Designing a nanobody against a Cardiobacterium hominis protein

The target is a factor H binding protein-like C-terminal domain-containing protein from Cardiobacterium hominis, possibly just one domain of it: MRDTVKIRSYNGFYSGAYIQKTTKGVSLNMAYGVEPLTADNMPTRGKATYTGVAFNNEEKGTLAYDVDFGKKEGQGKIEGLSQYGTITLQPAKFDQYNEADYVFAEVNGIANGKFGTAQYDARLWGPSAAEISGKVKYPNSEGLAVFQGSRGAISE

The starting binder is a 125-residue nanobody: QVQLVESGGGSVQAGGSLRLSCAASGRTYILPIMAWFRQAPGKERENVAVIILFNDSTYYAESVKGRFTISRDNAKNTVYLQMNSLKPEDTAVYYCAAAVNVESDITRPSAMEYWGQGTQVTVSS

Backbone model:
Amino acid sequence: MRDTVKIRSYNGFYSGAYIQKTTKGVSLNMAYGVEPLTADNMPTRGKATYTGVAFNNEEKGTLAYDVDFGKKEGQGKIEGLSQYGTITLQPAKFDQYNEADYVFAEVNGIANGKFGTAQYDARLWGPSAAEISGKVKYPNSEGLAVFQGSRGAISE
Amino acid sequence: QVQLVESGGGSVQAGGSLRLSCAASGRTYILPIMAWFRQAPGKERENVAVIILFNDSTYYAESVKGRFTISRDNAKNTVYLQMNSLKPEDTAVYYCAAAVNVESDITRPSAMEYWGQGTQVTVSS
């Protein structure tokens, strides 16, 4: 008898996130993208909110993540994961760097929730930074949520 | 809207080989999961193989392990099923399937959002 493969996966046009669980109880997870940024299409000013889904093996909630492109800062929250309560994604700076022929905008920051402090990371994807994907990881237990979202309008 | 087109079906004698292809077109966004299913006359549609395209993890039905291989072309939205050591009981219509958003066991037909039209594989004694 083969392993049953159960997946939660939510994907946009340029990015996605998944959690995979086998019958042996092993969980795998990833937040990823398939269409990177270029320097020419990265917004350099204005603000926007990314909205989308955040989920773990058991629950699906929502992501709201605010980005200030001028300051290269992001912060947000995850709601609807009742085990964790509201997860606050603390303000953090984006790093922009090259990898192979592509440009990445990546943030690493601190998240806080009902059970204490976690780390989060996220990357922006697609034309004009259209999408975000990332994850929250608690130390010592592999407790986590993954998220994917799409950008709203950029406003000054 | 994703469109899946299978090719490579046909007739072959037992012990022979065939290679099926599935090309995805139309909306070319992320297709994180692609799979092959088959349906023999009078039977329920069953999973043959699954590939998770982002990390190339593969899963096979027990009846085809060691004989069939699912793979992909990194440069195209194309997935293959290499079928070796074919047996008469492999005779079926083979379907390509894909999913963008999933919340279930990916070996079940109900997990798939998009389906091809099917291609006949006939294995004679």

Residues are numbered sequentially along each chain, not by an antibody scheme. The site is mostly beta strand, including target Val5 to Asn11, followed by a loop of Gly12, Phe13 and Tyr14. The binder's CDR3 runs along that strand, CDR1 meets the loop, and CDR2 lies near target Val5, Ile7 and Tyr32. Every structure and outcome here comes from computer prediction, with no laboratory measurement behind it.

The starting design is the current lead as we try I30A with T107P. Binder Ile30 in CDR1 packs against target Asn11, Phe13, Tyr14, Ser15, Tyr32 and Val34, while Thr107 in CDR3 touches target Arg2. The variant is expected to be a weaker binder, and its placement is uncertain. Alanine may leave the Ile30 patch underfilled, or proline may distort CDR3; the pair cannot tell us which.

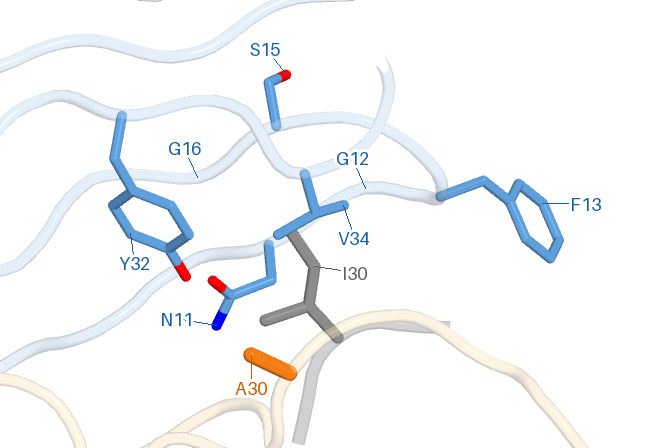
I30A near target Phe13, Tyr32 and Val34, with the old side chain gray, the new one orange and target residues blue. These views use one predicted model apiece and draw its polar contacts as dashes; the description keeps to bonds found in a majority of the models.

Next comes Y29F, in CDR1, where tyrosine rests against target Phe13. The predicted effect is neutral, so the lead stays. Phenylalanine touches target Gly12 and Phe13, while a few contacts elsewhere drop away. The hydroxyl appears dispensable.

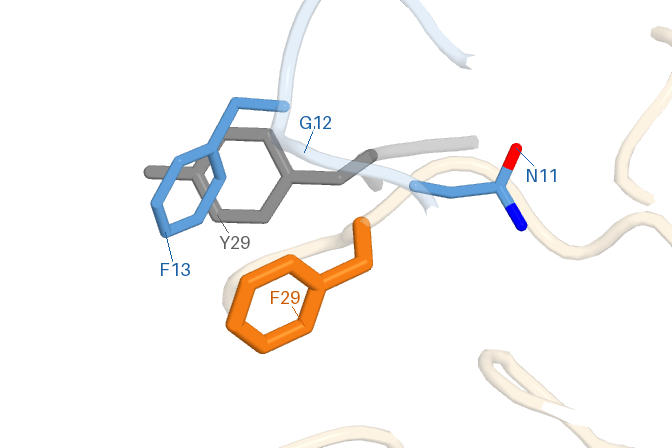
Y29F beside target Gly12 and Phe13.

N101Y changes a CDR3 asparagine that packs on target Tyr10 and hydrogen-bonds to the backbone of target Asn11. It is predicted to destabilize the complex. No reliable arrangement emerges, but a large ring plausibly cannot reproduce a short side chain's bond to the strand.

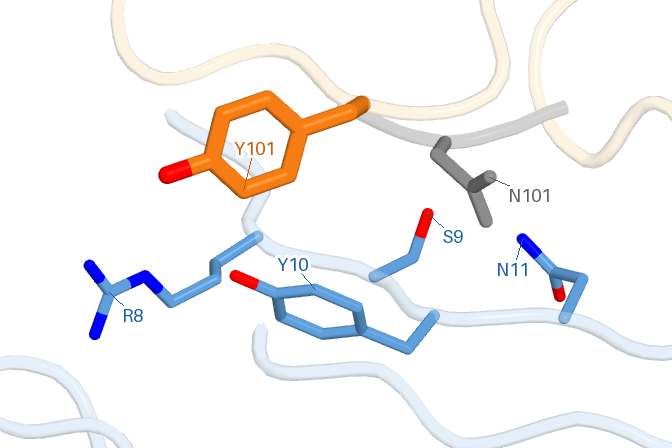
N101Y beside target Tyr10 and Asn11.

We now combine R27T and Y59G. Arg27 in CDR1 touches target Phe13, and Tyr59 in CDR2 packs on target Val5 and hydrogen-bonds to target Gln20. The predicted effect is negative, with no dependable binding geometry. Both changes remove much of a contacting side chain, so either could be responsible.

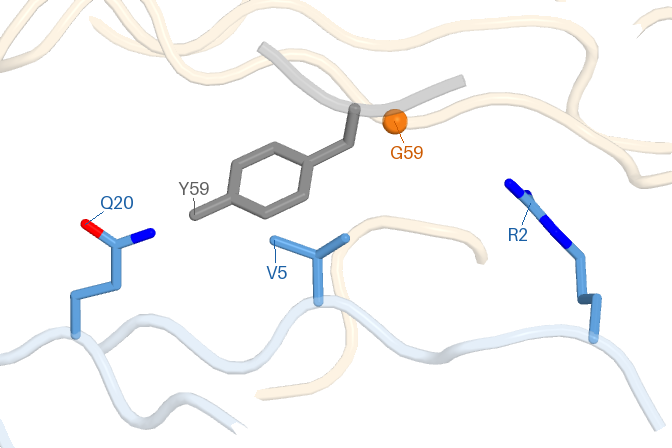
Y59G near target Arg2, Val5 and Gln20.

V100N alters a CDR3 residue whose backbone hydrogen-bonds to target Asn11. Predicted binding is about the same, and the lead is unchanged. The bond persists, as one might expect when the binder supplies it through its main chain.

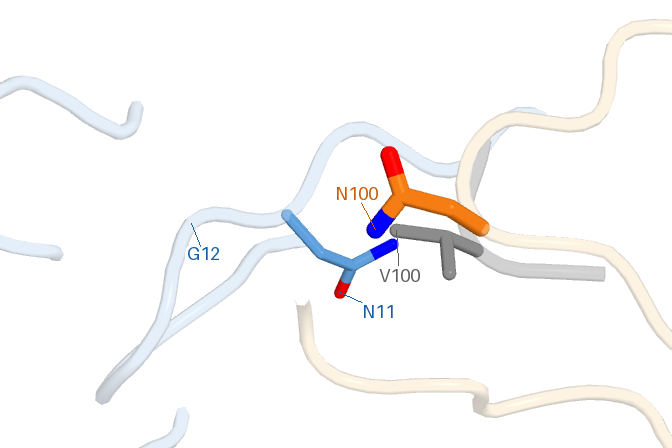
V100N near target Asn11 and Gly12.

With P32I we replace a CDR1 proline that lies against target Asn11. This is expected to be a much weaker binder. Its position on the target is unresolved, so we can only infer that a larger, branched side chain crowds the space or reshapes the loop.

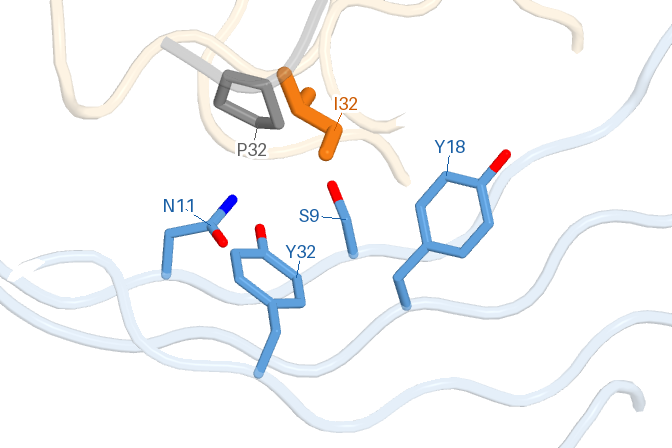
P32I among target Ser9, Asn11, Tyr18 and Tyr32.

Y29H returns to the binder tyrosine beside target Phe13. The predicted effect is negligible, and the change is not kept. Histidine also packs on Phe13, although binder Arg27 loses its contact there. The identity of this ring seems to matter little.

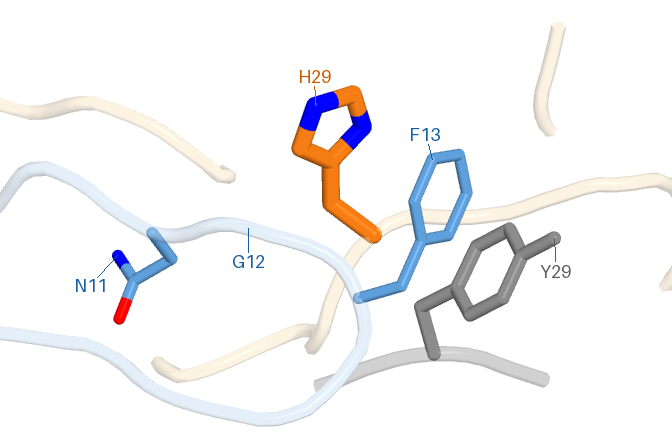
Y29H beside target Gly12 and Phe13.

N101D revisits the binder asparagine that meets target Tyr10 and the Asn11 backbone. The complex is predicted to be about as stable as before, so asparagine stays. Aspartate preserves both interactions. Its nearly identical shape suggests that a short hydrogen-bonding group suits this spot, charged or not.

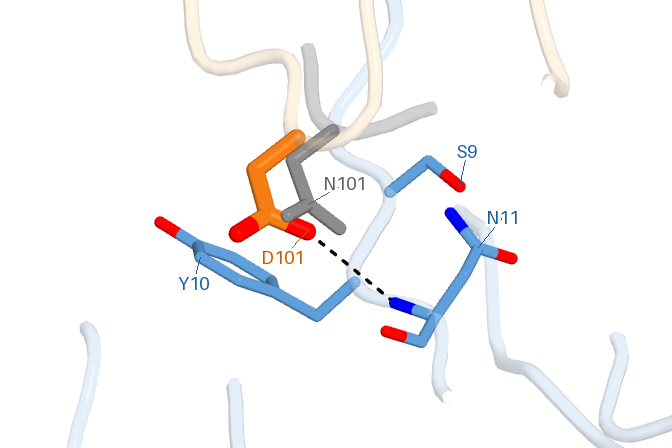
N101D beside target Tyr10 and Asn11.

In S104W, the CDR3 serine being replaced pairs with target Ile7 backbone to backbone. The variant is expected to be a stronger binder and becomes the current lead. Tryptophan keeps that pairing and packs against target Lys6, Ile7, Arg8, Ile19, Lys21 and Asn57. Lysine and arginine have long hydrocarbon stems, which together with isoleucine can seat a broad ring. This added packing probably outweighs what is lost elsewhere, including binder Tyr59's hydrogen bond to target Gln20.

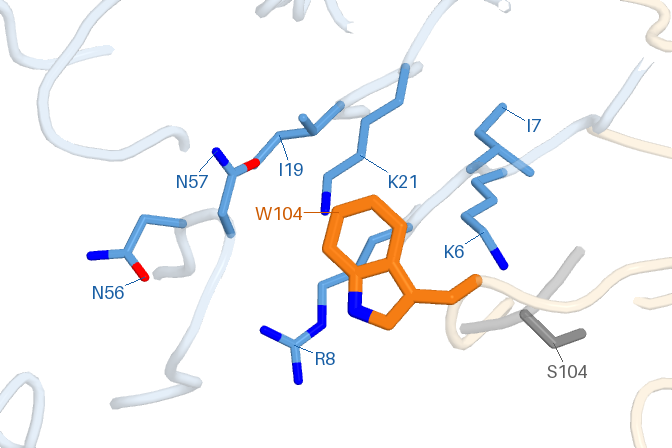
S104W among target Lys6, Ile7, Arg8, Ile19, Lys21 and Asn57.

On this new lead we try V102L. The CDR3 valine packs on target Ile7 and pairs with the backbone of target Ser9. Predicted binding hardly moves, and valine is retained. Leucine keeps both interactions and also packs on Ser9, but binder Pro32 loses Ser9 and binder Phe54 loses Ile7. The packing seems merely redistributed.

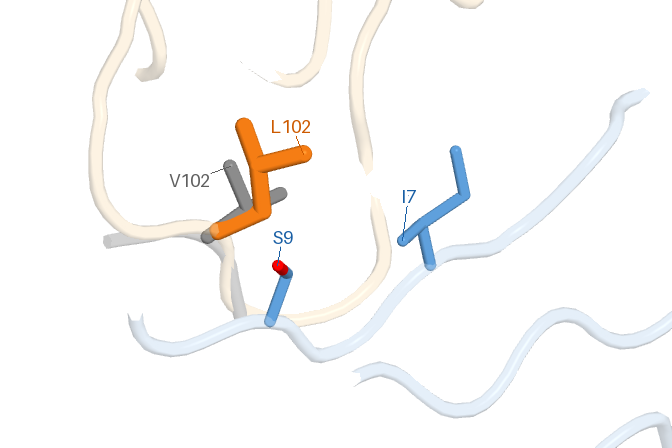
V102L beside target Ile7 and Ser9.

The next round joins Y29F to N101F. Binder Tyr29 now touches target Gly12 and Phe13, and Asn101 still meets target Tyr10 and the Asn11 backbone. The predicted effect is strongly negative. Phe29 keeps Phe13, and Phe101 packs on Tyr10 but cannot make the hydrogen bond. Since Y29F alone was neutral on the earlier lead, N101F is the likelier cause, in line with N101Y.

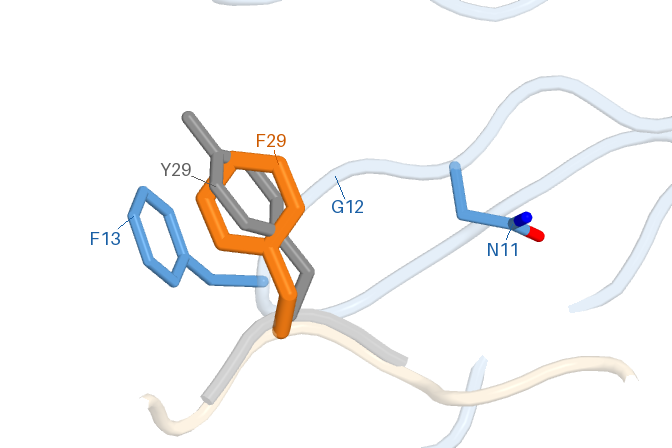
Y29F beside target Asn11, Gly12 and Phe13.

F54W and N101S are then tested together. Phe54 in CDR2 packs on target Ile7, Ser9, Tyr18 and Tyr32, while binder Asn101 has its Tyr10 contact and backbone bond to target Asn11. The pair is predicted to destabilize the complex. Trp54 gains a hydrogen bond to Tyr18 but packs only on that residue, and Ser101 loses its bond and just grazes target Ser9 and Tyr10. Serine may be too short, though either change could explain the result.

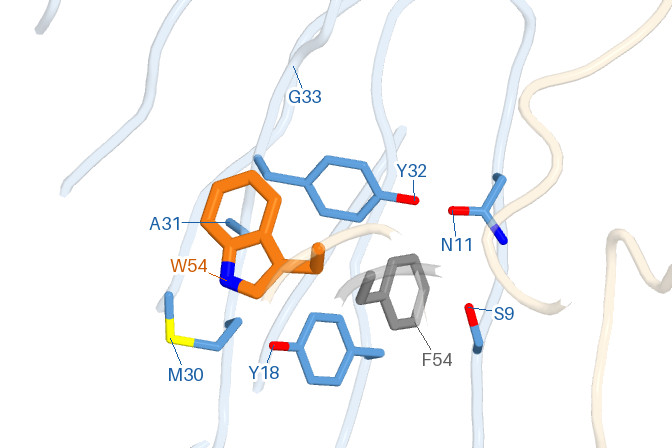
F54W near target Ser9, Tyr18 and Tyr32.

Y29P with P32A shifts a proline within CDR1. Binder Tyr29 touches target Gly12 and Phe13, and Pro32 touches target Ser9 and Asn11. The changes are predicted to stabilize the complex, and both enter the current lead. Pro29 keeps the tyrosine's partners, so no aromatic ring is needed there, while Ala32 makes only faint contact. Binder Ile30 gains a backbone hydrogen bond to target Asn11, and Ile52 packs on target Ile7 again. The loop may settle better, but we cannot credit either change alone.

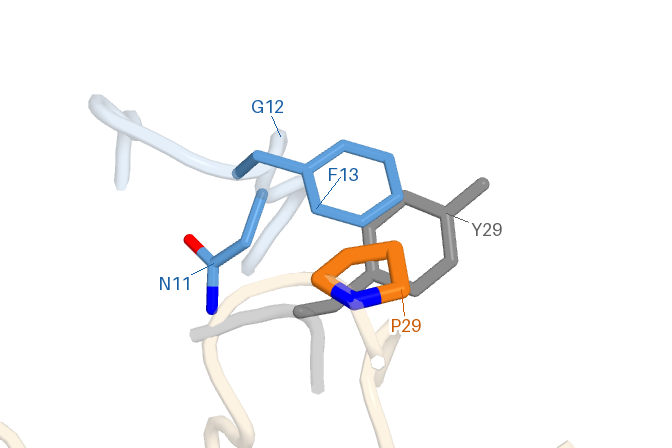
Y29P beside target Asn11, Gly12 and Phe13.

I106V shortens a CDR3 side chain that by now only brushes target Val5 and Ile7. The predicted effect is neutral, and the lead stands. Valine's contact is equally light, so the missing carbon probably contributed little.

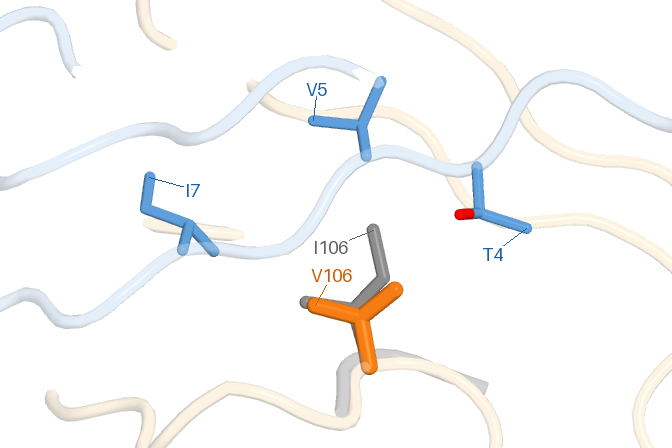
I106V near target Val5 and Ile7.

Now take I30W with D105M. Binder Ile30 packs on target Asn11, Phe13, Tyr14, Ser15 and Val34, and its backbone bonds to Asn11 and Gly12. Asp105 in CDR3 has no lasting target contact. The variant is expected to be a far weaker binder. Trp30 keeps the Gly12 bond and adds one to the Phe13 backbone, but packs only on Phe13 and Val34, while Met105 skims target Lys6. Tryptophan may be too bulky to nestle into the loop, although D105M could contribute.

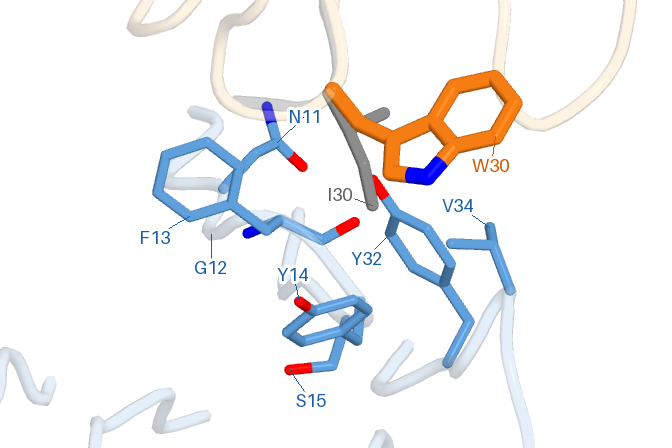
I30W among target Asn11, Phe13, Tyr14, Ser15 and Val34.

T28I and L53T involve a CDR1 threonine that lightly touches target Phe13 and a CDR2 leucine with no persistent target contact. The predicted effect is positive, and both join the current lead. Neither new residue engages the target any more than the old one, and binder Pro29 loses target Gly12 while Ile30 loses its backbone bond to target Asn11. The contacts do not explain this gain.

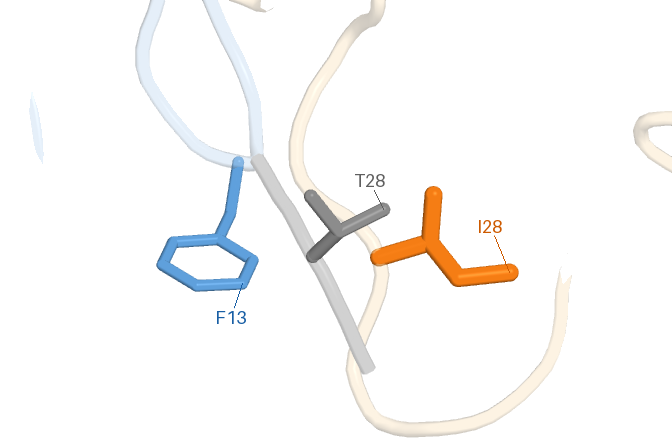
T28I near target Phe13.

That design is the best overall. It carries T28I, Y29P, P32A, L53T and S104W, has a confidently modelled interface, and is expected to be a much stronger binder than the start.

Its sequence is: QVQLVESGGGSVQAGGSLRLSCAASGRIPILAIMAWFRQAPGKERENVAVIITFNDSTYYAESVKGRFTISRDNAKNTVYLQMNSLKPEDTAVYYCAAAVNVEWDITRPSAMEYWGQGTQVTVSS

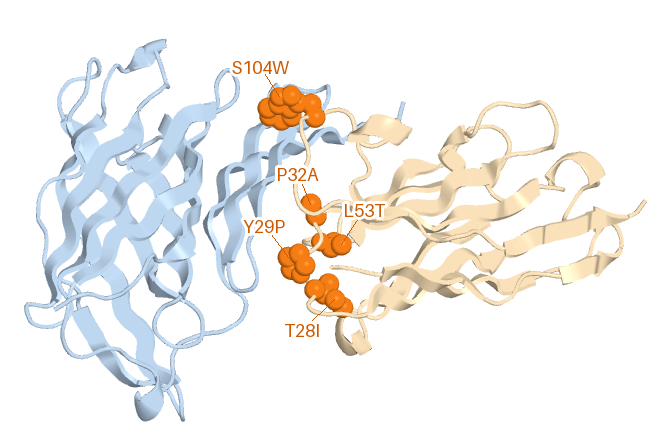
The final complex, with the target pale blue, the binder pale orange and side chains that differ from the start as orange spheres.

For this target, the predictions favor a CDR3 that lies along the strand, with the backbones of binder residues 100, 102 and 104 bonded to target Asn11, Ser9 and Ile7. The clearest single gain is tryptophan at 104, against target Ile19 and the nearby lysine and arginine stems. Position 101 suits asparagine or aspartate, which bond to the target Asn11 backbone, and 102 accepts valine or leucine. Binder Glu103, never varied, holds a salt bridge to target Arg8 and a hydrogen bond to Tyr10.

In CDR1, the predictions favor keeping a medium-sized hydrophobe, Ile30, against the target's Phe13 loop, with Pro29 and a small Ala32 as a pair. Ile28 and Thr53 also help as a pair, for reasons unknown. In CDR2, Ile52, Phe54 and Tyr59 supply hydrophobic cover for target Val5, Ile7 and Tyr18. The predictions argue against aromatic rings at binder position 101 and isoleucine at 32. More tentatively, since these changes came in pairs, they discourage alanine or tryptophan at 30, tryptophan at 54, serine at 101, and trimming Arg27 and Tyr59.